# A minibinder against the Sog VWFC domain

A phenylalanine follows two prolines in a loop of the target, the VWFC domain of the Drosophila dorsal-ventral patterning protein Sog. This loop and the neighbouring strands form the site for a 72-residue minibinder. All structures and outcomes here are model predictions, untested by experiment.

Target: TECQFGKVLRELGSTWYADLGPPFGVMYCIKCECVAIPKKRRIVARVQCRNIKNECPPAKCDDPISLPGKCCKTCP

Starting binder: SPEVEALKQQVIETLKQVVKLYKEQGSKDAARADIKLKIIENGMIDEAFFARNFKRLKNYLRKLRRELKKLQ

Here is the predicted structure of the unmutated complex.
């Protein structure tokens, strides 16, 4: 059982960052997962996505920076 | 800015119609498009992104409107 996400098949339990195509591109704060959902007497695979910005650790510096390909700000 | 908010709402509205037609026609693109719509509608993308990418999003809206016309 797999999730269809555009032209890509994703295995149950896999995670990835949402690639929404231009102009959005890959949204590194949006994490998607292929999850198994019980539906009546069957298991259905569905893609669920969430914004993970609230999962970022607090910065330990006064001027954290954003790096390409990273959701959370980092300290230099 | 009111222009950025208006553009965002036009993208949402047009994408809703595209997703509806994809689902009705059994398109393989329906699931990904529906997830994109939910991501935008639910505010998962920072508002600053829309402002920084205003021109690119206007072009995207044009592409969505072409796709909608093709599906109709």
């Amino acid at each position: 059982t797999e999730c269809q996400f555009g032209k890509v098949l994703r295995e149950l339990g896999s995670t990835w960052y949402a690639d929404l195509g231009p102009p959005f591109g890959v949204m590194y704060c949006i994490k998607c997962e292929c999850v198994a959902i019980p539906k009546k007497r069957r298991i259905v695979a569905r893609v669920q996505c969430r914004n993970i910005k609230n999962e970022c650790p607090p910065a330990k510096c006064d001027d954290p920076i954003s790096l390409p390909g990273k959701c959370c700000k980092t300290c230099p | 800015s009111p222009e950025v908010e208006a553009l965002k709402q036009q993208v949402i509205e047009t994408l809703k119609q595209v997703v509806k037609l994809y689902k009705e026609q059994g398109s393989k693109d329906a699931a990904r498009a529906d997830i994109k719509l939910k991501i935008i509608e639910n505010g998962m993308i920072d508002e600053a992104f829309f402002a920084r990418n205003f021109k690119r999003l206007k072009n995207y809206l044009r592409k969505l409107r072409r796709e909608l016309k093709k599906l109709q």

Initially, the binder's second helix lies against target F5, L20 and I30, its third helix faces target P23 and F24, and the connecting loop reaches target N51 and K53. Residues belong to the binder unless marked "target". Each trial is compared with the template, the best design so far.

## The two helices and their connecting loop

Q: Should I expect K36→I/Y60→F to boost binding?

A: No, expect a decline. On the second helix, isoleucine still touches target L20 but cannot make lysine's hydrogen bond to its backbone. On the third, F60 retains tyrosine's contacts with target P23 and F24, so position 36 is the likelier cause.

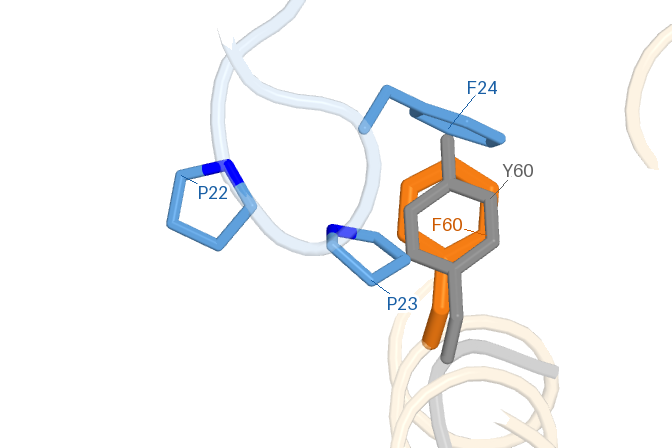
Y60→F beside target P22, P23 and F24, with the old side chain gray, the new one orange and target residues blue. Only one of the repeated predictions is pictured each time, with dashes for its possible hydrogen bonds; the text follows the consensus of the predictions, so the two can differ.

Q: How does R32→H/M44→E alter recognition of the target?

A: Predicted recognition improves, and this becomes the template. On the second helix, H32 keeps arginine's contacts with target F5, G6 and the D19 backbone, adding target L20. In the loop, E44 trades a backbone hydrogen bond to target N51 for a side-chain one. Either change could be responsible.

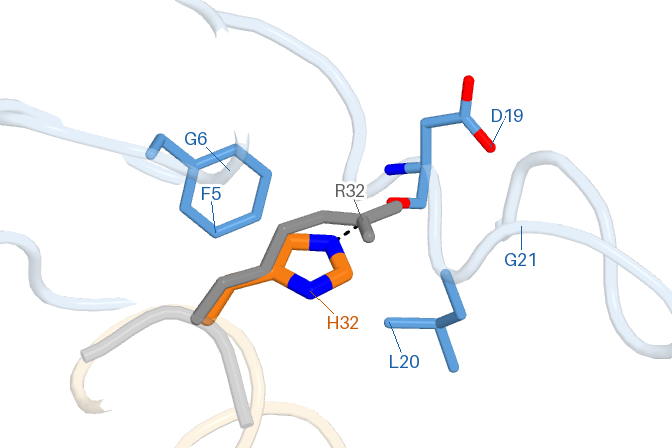
R32→H among target F5, G6, D19 and L20.

Q: Should I39→M/R56→L go into affinity maturation?

A: Optional; predicted binding is about the same, and the template stays. M39, on the second helix, exchanges target L20 for target M27, while L56, on the third, still meets target P23. Similar nonpolar contacts may simply replace the old ones.

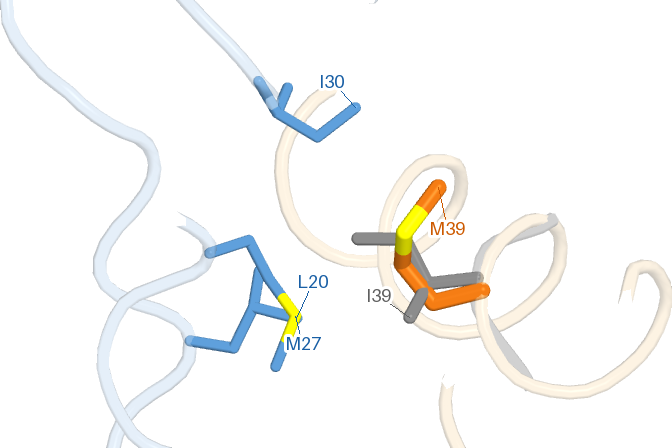
I39→M near target L20, M27 and I30, with the old binder overlaid on the new pose.

Q: Plainly, does H32→N/L57→I help or harm?

A: It harms predicted binding greatly. N32 hydrogen-bonds to the backbone of target G6 but loses target F5, D19 and L20. On the third helix, I57 loses target F24. Both helices thus give up contacts, which may explain the drop.

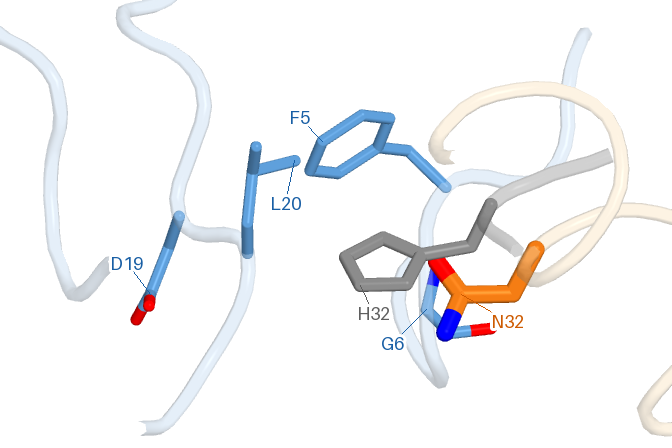
H32→N beside target F5, G6, D19 and L20.

## Around the target's proline loop

Q: How does binding shift, if at all, with F49→T/Y60→L?

A: It is predicted to shift downward. T49 still touches target F24, but L60 only grazes target P23 and F24. Removing two aromatic rings from the third helix probably leaves this loop less well covered.

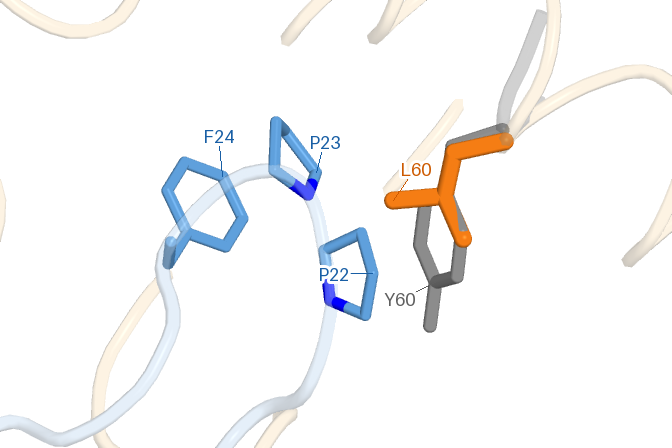
Y60→L facing target P22, P23 and F24.

Q: True or false: compared with the template, I40→F/F49→Y changes binding very little?

A: True, as modelled, so neither change is kept. F40, on the second helix, and Y49 both maintain contact with target F24, and Y49 adds target M27. H32 loses target D19 and L20, perhaps offsetting any gain.

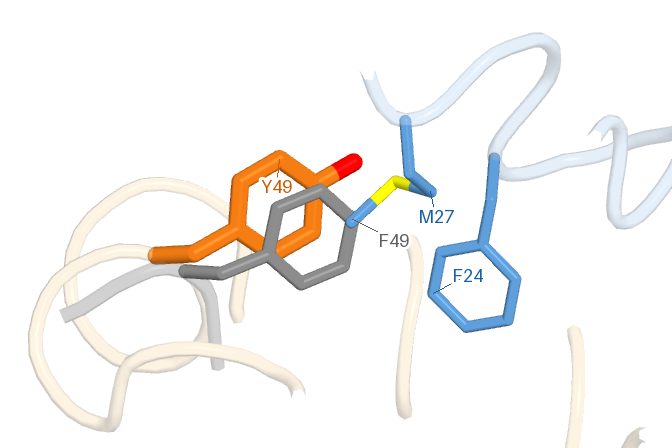
F49→Y near target F24 and M27, with the old binder overlaid on the new pose.

Q: Should I expect Y60→E/R62→K to boost binding?

A: No, expect little difference; the template stays. E60 keeps target P23 but loses target F24, and neither residue at 62, also on the third helix, makes lasting target contact. The ring at 60 appears dispensable here.

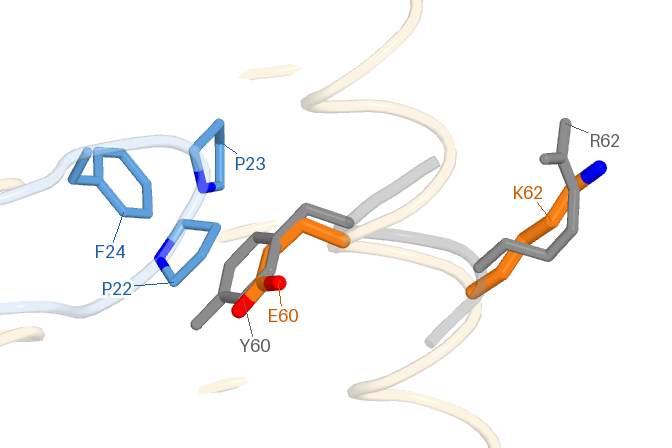
Y60→E/R62→K with target P22, P23 and F24.

## Between target L20 and N51

Q: How does E44→D/Y60→E alter recognition?

A: Predicted recognition improves slightly, and both changes enter the template. The shorter D44 still touches target I30 and hydrogen-bonds to target N51, while E60 again loses target F24. These contacts do not explain the gain.

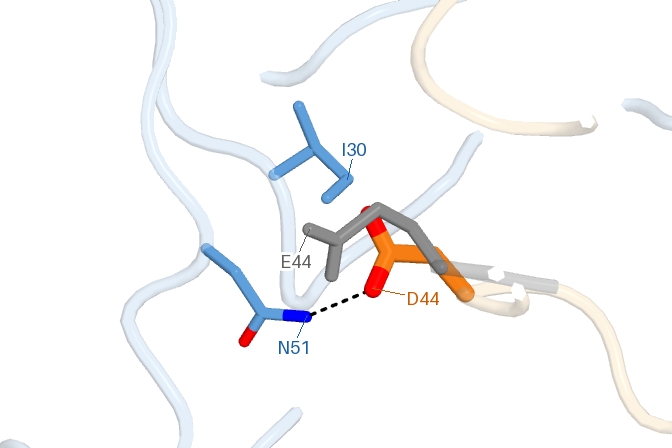
E44→D beside target I30 and N51.

Q: Should K36→I/I39→V go into affinity maturation?

A: No; it severely undermines predicted binding. I36 loses target F24 and the hydrogen bond to the backbone of target L20, whereas V39 retains target L20 and I30. As in the first trial, suspicion falls on removing the lysine, though neither trial isolates it.

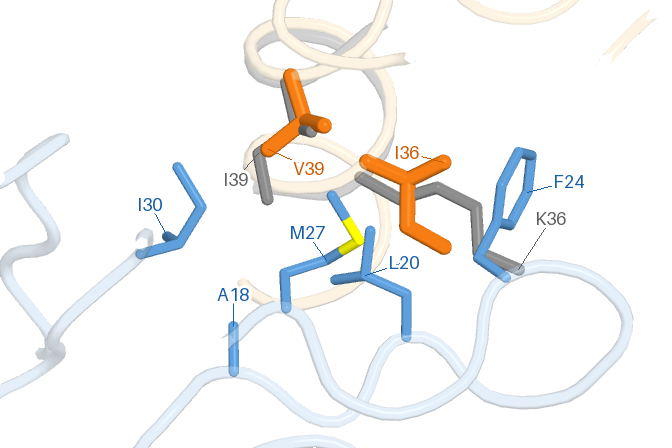
K36→I/I39→V among target L20, F24, M27 and I30.

Q: Plainly, does I39→A/D44→E help or harm?

A: It helps predicted binding and gives a new template. A39 hardly reaches target L20 and I30. E44 leaves target I30 and N51 to touch target C29 and form a salt bridge with target K53. The charge pairing may help, or alanine may give the helix room to settle.

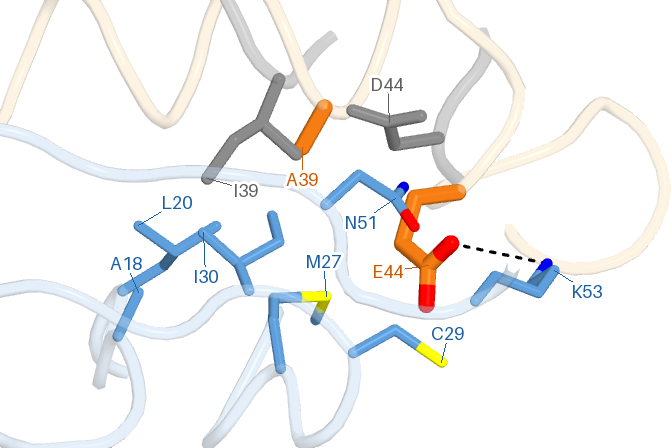
I39→A/D44→E with target L20, C29, I30, N51 and K53.

## Along the target's strands

Q: How does binding shift, if at all, with I35→V/K38→Y?

A: Computed binding edges upward, and both second-helix changes are kept. Where K38 has no stable partner, Y38 rests against target I30 and R50 and hydrogen-bonds to the backbone of target N51. V35 swaps target I30 for target L20. The wider footprint plausibly supplies the small gain.

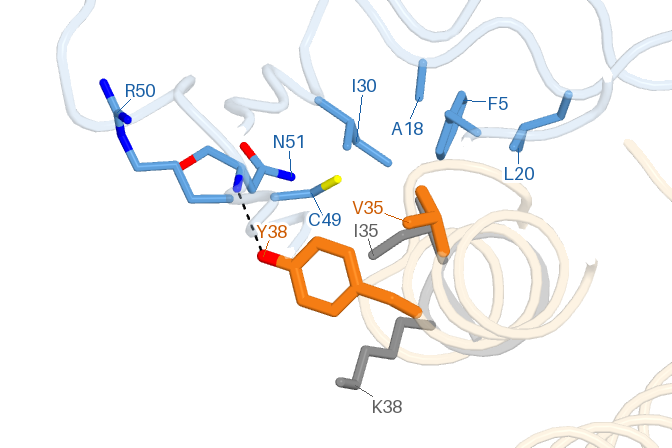
I35→V/K38→Y among target F5, L20, I30, R50 and N51.

Q: True or false: K28→L/V35→Y leaves binding essentially unchanged?

A: False; predicted binding improves slightly, making this the template. Y35 lies along target V47, Q48 and C49 and hydrogen-bonds to the last one's backbone, suggesting that a ring with a hydroxyl suits this strand. L28, in the loop before the second helix, touches target Q4 just as lysine does.

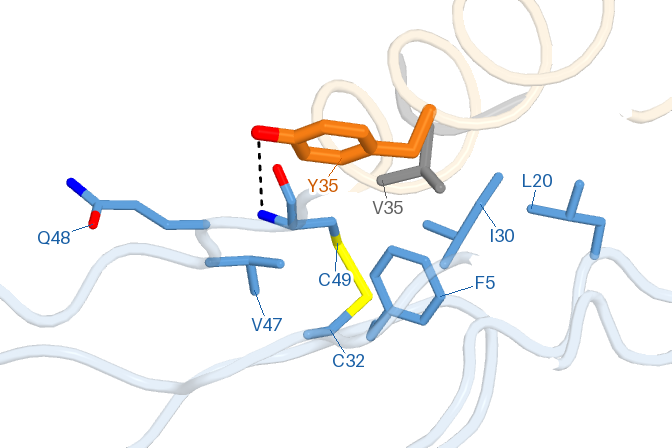
V35→Y against target F5, V47, Q48 and C49.

## Across the site, from target Q4 to K53

Q: Should I expect H32→Y/F49→T to boost binding?

A: No, expect a steep decline. Y32 hydrogen-bonds to the target backbone at L20 instead of D19, and T49 touches target P23 instead of F24. Y35 also loses target F5 and Q48, hinting that the pair disturbs how the binder sits.

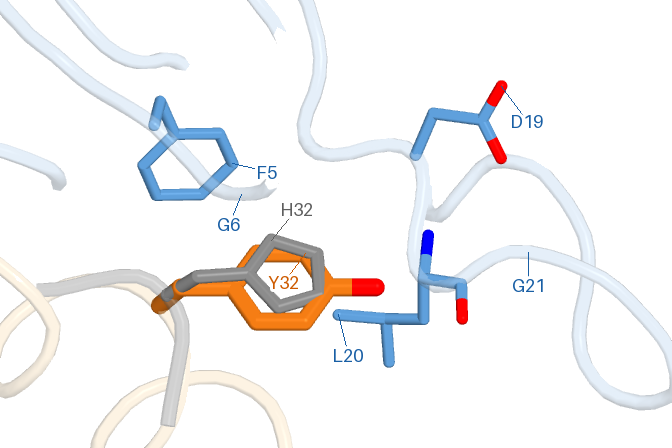
H32→Y beside target F5, G6, D19 and L20.

Q: How does L28→K/F49→H alter recognition?

A: Predicted recognition worsens. K28 still touches target Q4, and H49 keeps target F24 while adding a hydrogen bond to the backbone of target P23. The cost may lie in the more polar ring, or in Y38 and N42 losing their hydrogen bonds to target N51.

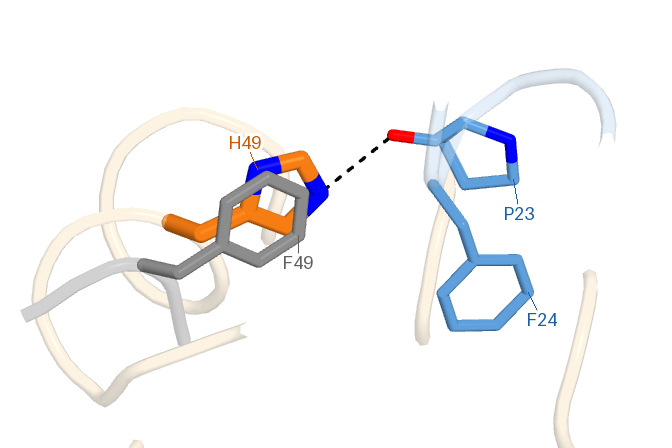
F49→H facing target P23 and F24.

Q: Should D29→E/K36→E go into affinity maturation?

A: No; predicted binding falls sharply. In the template's second helix, D29 hydrogen-bonds to target Q4 and K36 touches target F24. The variant cannot be placed reliably on the target, so blaming the charge reversal at 36 remains conjecture.

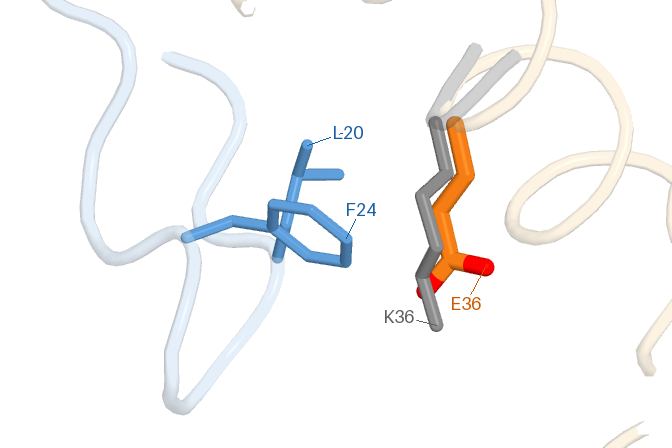
K36→E with target L20 and F24.

Q: Plainly, does E44→D/I45→F help or harm?

A: It harms predicted binding badly. D44 loses the salt bridge to target K53 and the hydrogen bond to target N51, while its loop neighbour F45 keeps target F24 and M27. Since aspartate is tolerated in an earlier template, its shorter reach may matter only in this setting, or the bulky phenylalanine may displace the loop.

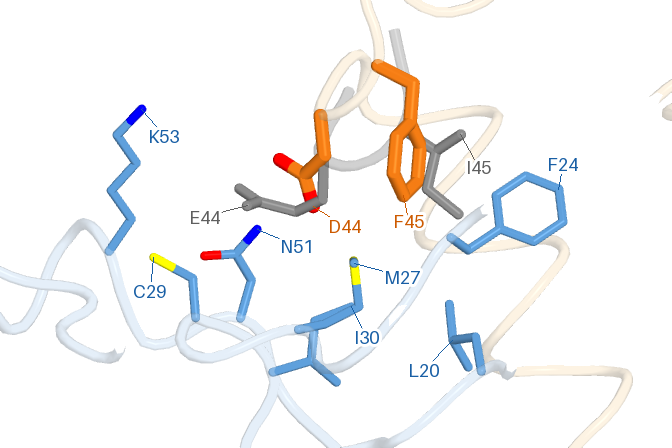
E44→D/I45→F among target F24, M27, N51 and K53.

Q: How does binding shift, if at all, with K36→L/A39→W?

A: Predicted binding shifts far downward. In the template, K36 meets target F24 and A39 just brushes target L20, M27 and I30. The variant's placement is too uncertain to read contacts from; tryptophan may crowd the interface, and losing lysine may also matter.

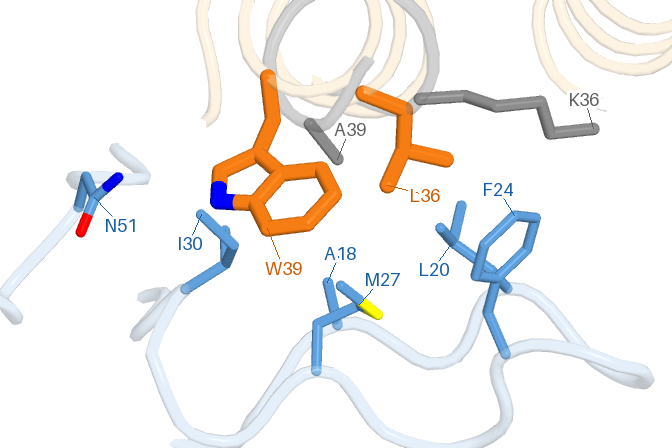
K36→L/A39→W with target L20, F24, M27 and I30.

## The whole interface

The best design comes from the K28→L/V35→Y trial and is predicted to bind far better than the start. Altogether it carries K28→L/R32→H/I35→Y/K38→Y/I39→A/M44→E/Y60→E.

Final binder: SPEVEALKQQVIETLKQVVKLYKEQGSLDAAHADYKLYAIENGEIDEAFFARNFKRLKNELRKLRRELKKLQ

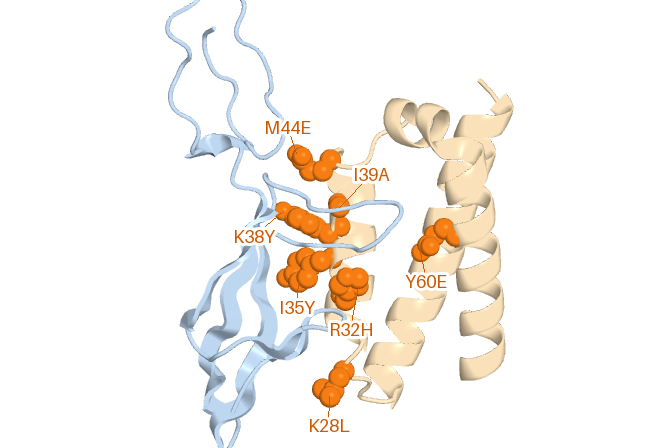
The final complex, with the target pale blue, the binder pale orange and side chains that differ from the start as orange spheres.

Because the changes come in pairs, individual preferences are inferences. On the second helix, the predictions favor histidine at 32 against target F5, D19 and L20, lysine at 36, a small residue at 39, and tyrosines at 35 and 38 that hydrogen-bond to the backbone of target C49 and N51. In the loop, they favor an acid at 44, here a glutamate that reaches target K53. Around target F24, the best design retains nonpolar I45, F49 and L57, while position 60 needs no ring.

The predictions argue against replacing K36, and against asparagine or tyrosine at 32, tryptophan at 39, threonine or histidine at 49, and D44 combined with F45.